Q: The target is a DUF4783 domain-containing protein from Pinibacter, possibly a single domain of it.

Target: MKLSIIGLLLTVFLVVNRDPKPEVAEMDSIVTALKYGDAGMLSRFFDSRIDIELPDKSDNFSRVQAQMILKDFFTNNVVQDFEIKHKGEKSGSQYCIGILMTKSGKYRTTLFMKQKGDKQLLQEISFQFTE

Starting minibinder: MNLKEFAEKLLSYLKEGKSSEEVFKLMEDFKKEAEKSGSMKSRLNVKLTIIQMMIYEQDPEALKEYLKDYLKSN

Structure prediction before any mutation:
């Protein structure tokens, strides 16, 4: 089946060429950073200030403060996985709600992003302990 | 009305099968009240924006799940 072989090769080529690049602000990159517990990777998507909600503190932080707070959080909660429950997009805003699975328990995680110019920037990240 | 009471009322509307127009009106009335009273903080605005996006998606089961989870934690 000659057409099936050509179609398969084209499909593989398109999939490889469509993978998101690390410097593009996308929800997929943030989800990957959550899966690895990587506050440095997350900080690439911060606005100048970001709202962080944790069980023990909630405030508006600078990029540097937010990165340190999230690094400390991931140090104390070693991430094993992140499972998306809901996500949506409308009018330049995106949200994702999922479960962060850590060695110290599970957290319901909410992400909110807004389009600013050509970039999607993280406006809020929250972790609510669930188990 | 605070966010918890709003979430309870919205969940009740969804369980009763209220129309999309009634659901949108409840949401808009709450947003206007919060804006006028000065209680619209950025975190409240984010939560209301997410709820509004879920209403536009017309997936009441996902919205019910979100509201139930919120009410369990608050």
């Amino acid at each position: 089946m000659k057409l099936s072989i050509i179609g398969l090769l084209l499909t593989v080529f398109l999939v490889v060429n469509r993978d998101p690049k690390p410097e593009v602000a996308e929800m997929d990159s943030i989800v990957t950073a959550l899966k690895y517990g990587d506050a440095g990777m997350l900080s690439r998507f911060f606005d100048s200030r970001i709202d962080i909600e944790l069980p023990d503190k909630s405030d508006n932080f600078s990029r540097v403060q937010a990165q340190m707070i999230l690094k400390d959080f991931f140090t104390n909660n070693v991430v094993q996985d992140f499972e998306i429950k809901h996500k949506g997009e409308k009018s330049g805003s995106q949200y994702c709600i999922g479960i962060l699975m850590t060695k110290s328990g599970k957290y319901r995680t909410t992400l909110f992003m807004k389009q600013k110019g050509d970039k999607q920037l993280l406006q809020e990240i929250s972790f609510q302990f669930t188990e | 009305m605070n966010l918890k009471e709003f979430a309870e009322k919205l969940l009740s509307y969804l369980k009763e099968g209220k129309s999309s127009e009634e659901v949108f009106k409840l949401m808009e009335d709450f947003k206007k009240e919060a804006e006028k009273s000065g209680s619209m903080k950025s975190r409240l605005n984010v939560k209301l924006t997410i709820i509004q996006m879920m209403i536009y998606e017309q997936d009441p089961e996902a919205l019910k799940e979100y509201l139930k989870d919120y009410l369990k934690s608050n």

A: All structures and outcomes here are computed predictions, not measurements.

Q: The first trial changes the binder's M to L at position 54, Y to F at 66 and Y to D at 70. M54, in helix 3, rests on target H86 and Y95. In helix 4, Y66 meets target I97 and Y70 grazes R108. Is this predicted to favour binding?

A: No, it is unfavourable, so the starting design remains the baseline. L54 loses target H86, F66 adds T110, and D70 has no lasting partner. Binder K47 also loses its salt bridges to target E53 and E124, which may matter, but no single substitution can be blamed.

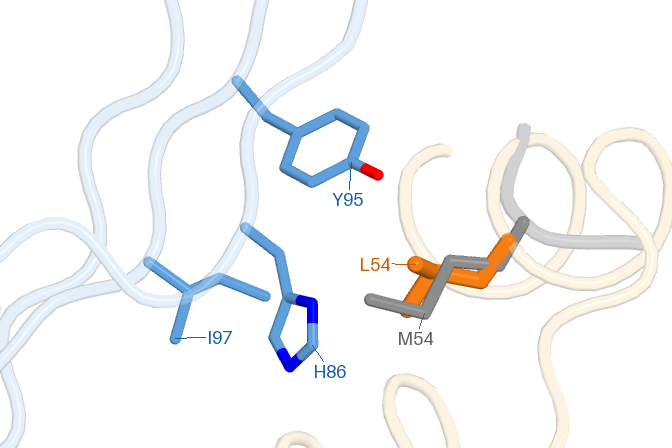
M to L at position 54 near target H86, Y95 and I97, with the old side chain gray, the new one orange and target residues blue. Here and below, any dashes link polar atoms that lie close in one sampled model; some don't hold up in repeat predictions, and the text doesn't count them.

Q: Binder D69, in helix 4, lies against target R108. What does D to F at position 69 do to predicted affinity?

A: Nothing discernible, so the baseline stays. The ring touches target R108, Q128 and T130, but this extra coverage apparently adds little.

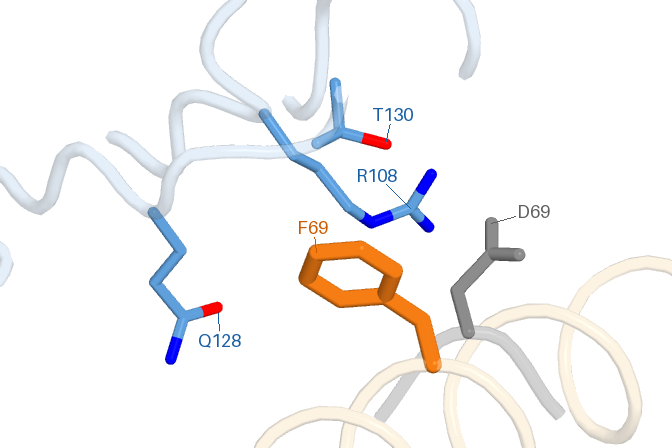
D to F at position 69, with target R108, Q128 and T130.

Q: Y to R at position 66 replaces the ring on target I97. Is this variant predicted to bind worse than the baseline?

A: Yes, far worse, with no reliable binding arrangement. A charge probably suits the hydrophobic I97 poorly.

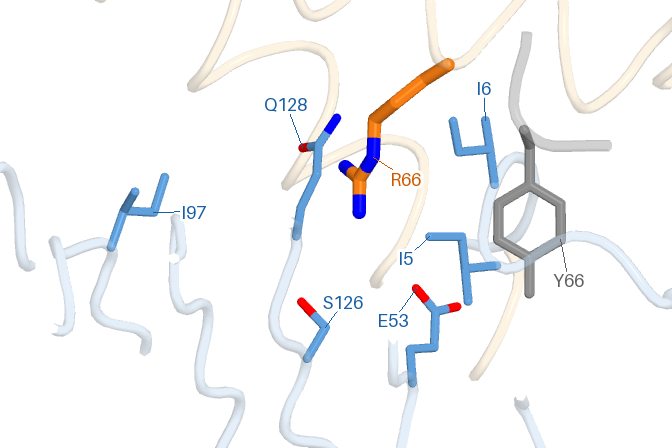
Y to R at position 66, with target E53, I97 and Q128.

Q: Next come R to Y at position 43, K to Q at 47 and E to V at 65. R43 touches target D51 and S58, K47 pairs with E53 and E124, and E65 hydrogen-bonds to H86. Do the predictions favour this?

A: No, it is unfavourable. The binder shifts, Y43 and Q47 hydrogen-bond to target Q128 and T110 respectively, and V65 merely leans on H86. The lost salt bridges may contribute, as may binder I50 leaving target F112.

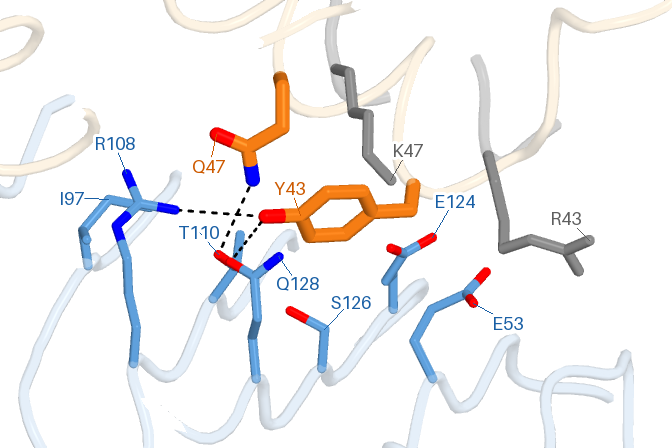
R to Y at position 43 and K to Q at 47, with target E53, T110, E124 and Q128.

Q: Take K to R at position 47, Y to F at 56 and A to F at 62. Besides K47's salt bridges, Y56 rests on target K90 and A62 skims H86. How does modelled affinity respond?

A: It decreases. F56 keeps target K90 and F62 reaches H86 and I97, but R47 pairs only with E53, and binder E65 loses its hydrogen bond. Those polar losses may outweigh the added packing.

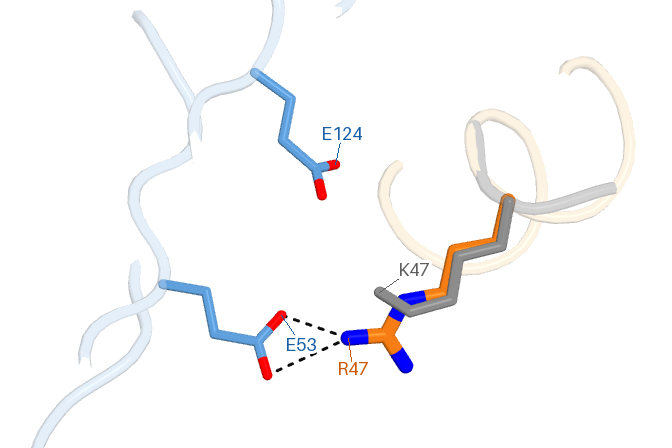
K to R at position 47, with target E53 and E124.

Q: Binder S73, at the end of helix 4, brushes target R108 and Q128. Is S to K at position 73 expected to bind worse?

A: Yes, worse. The lysine only grazes target P55 and Q128. Its positive charge may be unwelcome near R108, though the contacts don't establish that.

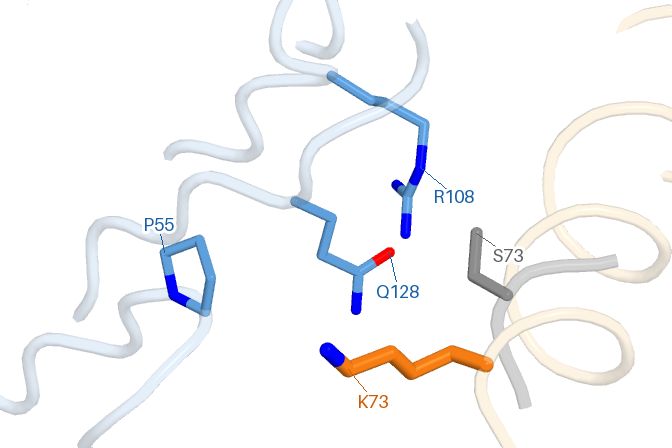
S to K at position 73, with target P55, R108 and Q128.

Q: Binder I50, in helix 3, sits against target Y95 and F112. Is I to L at position 50 favourable in the predictions?

A: No, unfavourable. Leucine keeps target Y95 but loses F112, the binder shifts, and its S42 stops hydrogen-bonding to target D51. Both side chains are hydrophobic and equal in size, so shape probably matters here.

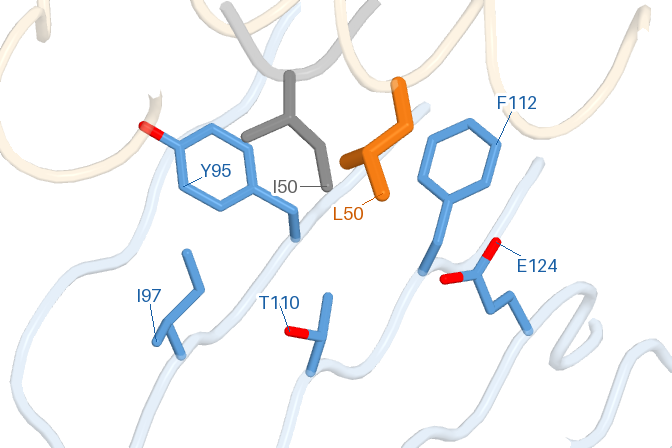
I to L at position 50, with target Y95 and F112.

Q: How does S to T at position 73, replacing that lightly engaged serine, affect computed affinity?

A: Not discernibly, and the baseline stays. Threonine just brushes target R108 and F129, so another small, neutral residue seems tolerated.

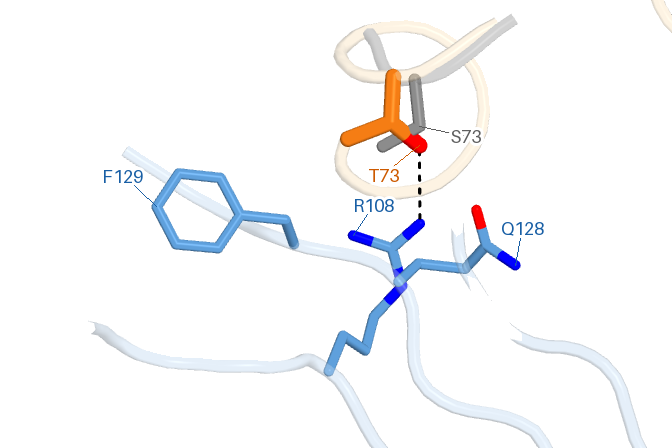
S to T at position 73, with target R108, Q128 and F129.

Q: Is R to N at position 43, where the helix 3 arginine meets target D51 and S58, predicted to weaken binding?

A: No, the designs are comparable, and the baseline stands. N43 only skims target D51, E53 and E124, suggesting that the arginine contributes little.

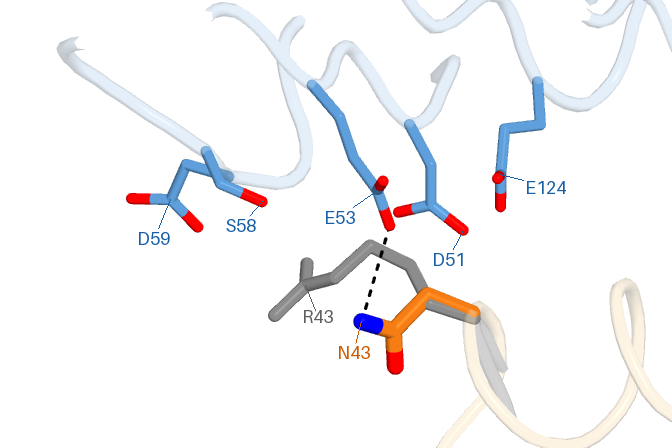
R to N at position 43, with target D51, E53, S58 and E124.

Q: Binder E65, in helix 4, hydrogen-bonds to target H86. Is E to Y at position 65 expected to help?

A: No, it is unfavourable. Tyrosine lies against target H86 and R108 and hydrogen-bonds to R108, but gives up the bond to H86. An acid may suit this basic patch better.

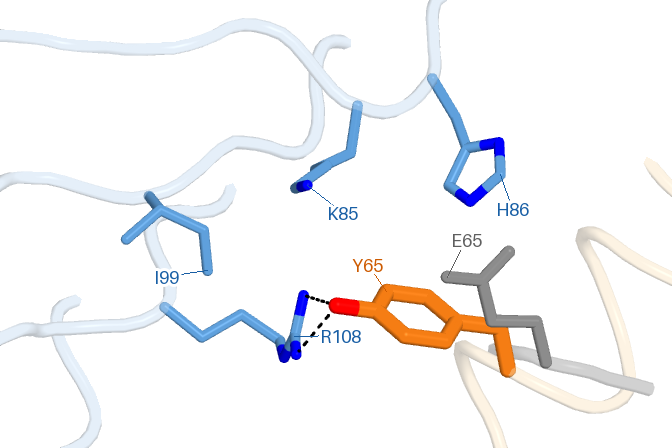
E to Y at position 65, with target K85, H86 and R108.

Q: Binder M53, in helix 3, contacts target E89, K90, S93 and Y95. What is the predicted effect of M to I at position 53?

A: Affinity increases, making this the new baseline. I53 settles against target G88, E89, S93 and Y95, while binder E57 moves its hydrogen bond from Y95 to the E89 backbone. The stiffer, branched side chain may fit these strands more snugly.

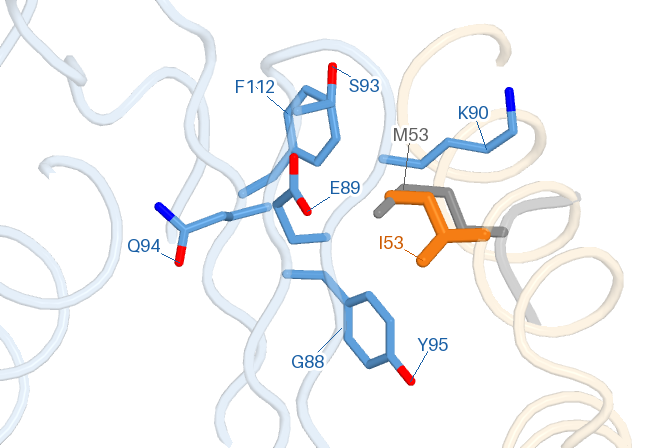
M to I at position 53, with target G88, E89, K90, S93 and Y95.

Q: Is Y to W at position 66, the ring on target I97, modelled as worse than this baseline?

A: Yes, worse. Tryptophan still reaches target I97, but the binder docks differently, perhaps because the larger ring doesn't fit the original arrangement.

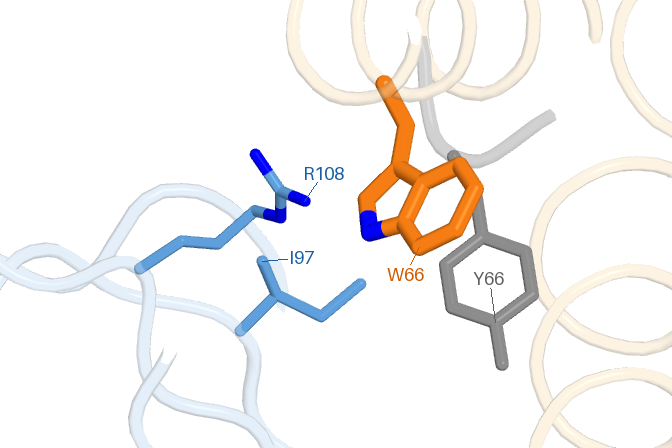
Y to W at position 66, with target I97 and R108.

Q: Binder E57, in helix 3, now hydrogen-bonds to the backbone of target E89. Is E to N at position 57 a favourable change in the model?

A: Yes, and it becomes the baseline. N57 only grazes target G88 and E89, so contacts don't explain the gain. Removing a negative charge near E89 is one possibility.

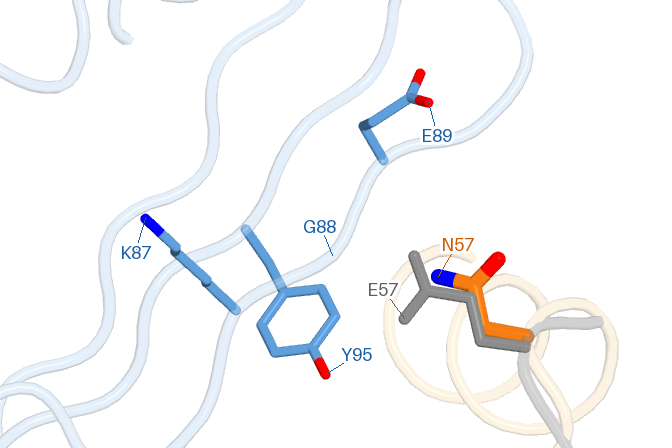
E to N at position 57, with target G88, E89 and Y95.

Q: Consider R to S at position 43, V to N at 46 and P to T at 60. In helix 3, R43 touches target D51, and V46 touches F112 and E124. P60, in helix 4, has no regular partner. What happens to predicted affinity?

A: It increases, and all three carry forward. S43 hydrogen-bonds to target E53 and, through its backbone, D51. N46 keeps valine's contacts and adds hydrogen bonds to target D51 and E124, while binder K47 regains its E124 salt bridge. T60 stays unengaged. Hydrogen-bond donors plausibly suit this acidic cluster, though no substitution can be credited alone.

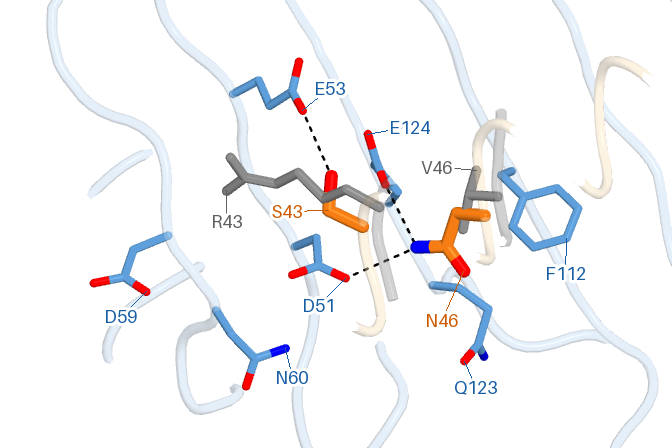
R to S at position 43 and V to N at 46, with target D51, E53, F112 and E124.

Q: Now take Y to L at position 56, N to F at 57 and A to P at 62. In this baseline, Y56 touches target K90, N57 hydrogen-bonds to the E89 backbone, and A62 meets H86. Is predicted binding worse?

A: Yes, worse. L56 and F57 both lean on target K90, and P62 keeps H86. However, the E89 bond disappears, binder I53 loses target G88 and S93, and binder E65 loses its bond to H86. Proline may also disturb helix 4.

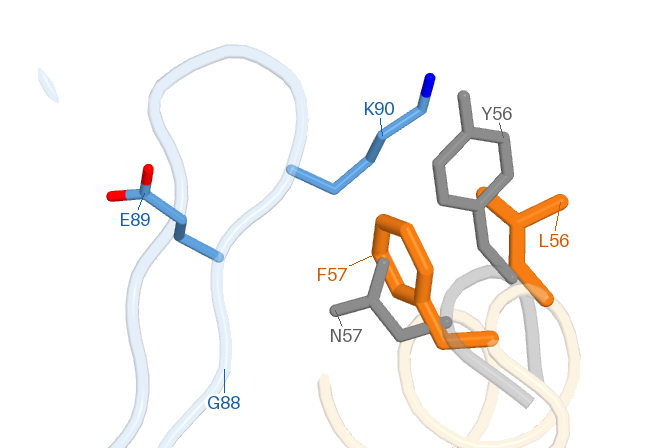
N to F at position 57 and Y to L at 56, with target G88, E89 and K90.

Q: What about N to D at position 57, E to D at 65 and D to M at 69? N57 bonds to target E89, E65 bonds to H86, and both E65 and D69 form salt bridges with R108. Is this expected to be favourable?

A: It is neutral, so the baseline stays. D57 only skims target G88, D65 keeps just the salt bridge, and M69 lies against R108 and Q128, with a backbone hydrogen bond to Q128. Gains and losses may cancel.

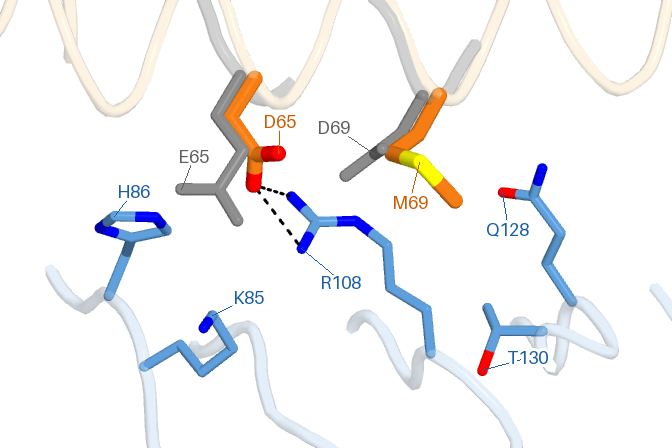
D to M at position 69 and E to D at 65, with target H86, R108 and Q128.

Q: Binder F24, in helix 2, makes no lasting target contact. How does F to Q at position 24 affect modelled affinity?

A: Not noticeably, and the baseline stands. Glutamine is also away from the interface, which probably explains why.

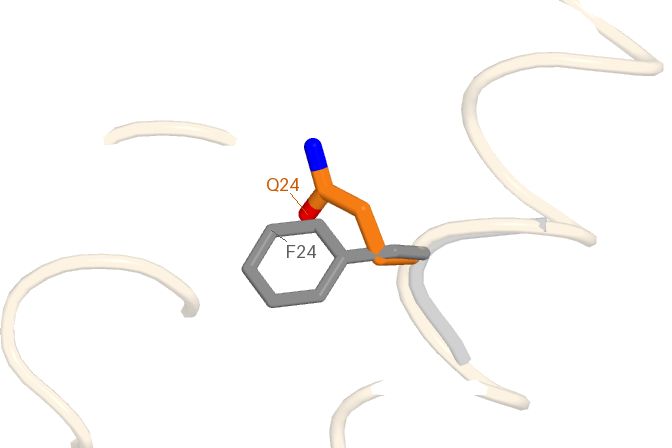
F to Q at position 24, with no target residue near enough to draw.

Q: Take I to Y at position 50, M to Q at 54 and D to N at 69. I50 contacts target Y95 and F112, M54 contacts Y95, and D69 pairs with R108. Is this predicted to be worse?

A: Yes, far worse, and no dependable complex emerges. Added bulk and polarity against the target's aromatic patch are plausible causes, but the three effects can't be separated.

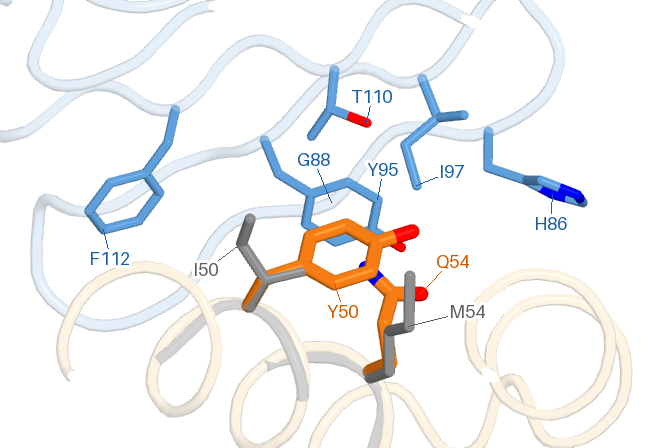
I to Y at position 50 and M to Q at 54, overlaid on the baseline's pose, with target H86, Y95 and F112.

Q: Which design is best overall?

A: The one carrying S43, N46, I53, N57 and T60. It is predicted to bind far better than the start, with a confidently modelled interface.

Its sequence: MNLKEFAEKLLSYLKEGKSSEEVFKLMEDFKKEAEKSGSMKSSLNNKLTIIQIMIYNQDTEALKEYLKDYLKSN

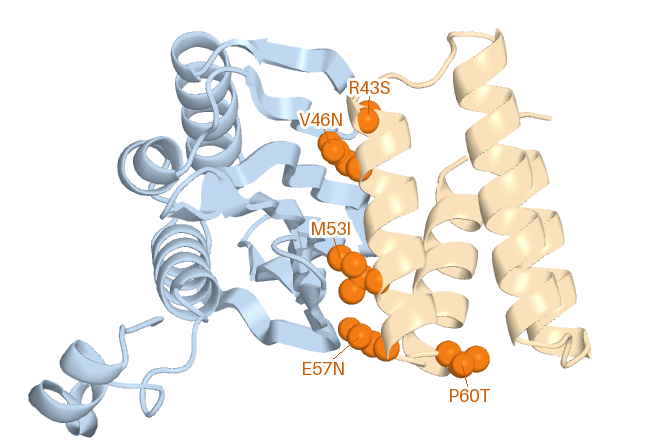
The final complex, with the target pale blue, the binder pale orange and changed side chains as orange spheres.

Q: What does this target want from a binder?

A: The predictions favour a closely fitted hydrophobic centre against its strands: binder I50 on target Y95 and F112, I53 on G88 and Y95, M54 on Y95, and Y66 on I97. They favour compact hydrogen-bonding residues at binder positions 42, 43 and 46, with lysine at 47, facing target D51, E53 and E124. Asparagine suits binder position 57, and an acid at 65 suits target H86 and R108. Binder position 69 is more tolerant.

They disfavour leucine at 50, arginine or tryptophan at 66, tyrosine at 65 and lysine at 73. Combinations that replace K47 or M54 also fare worse, although those positions are never changed alone.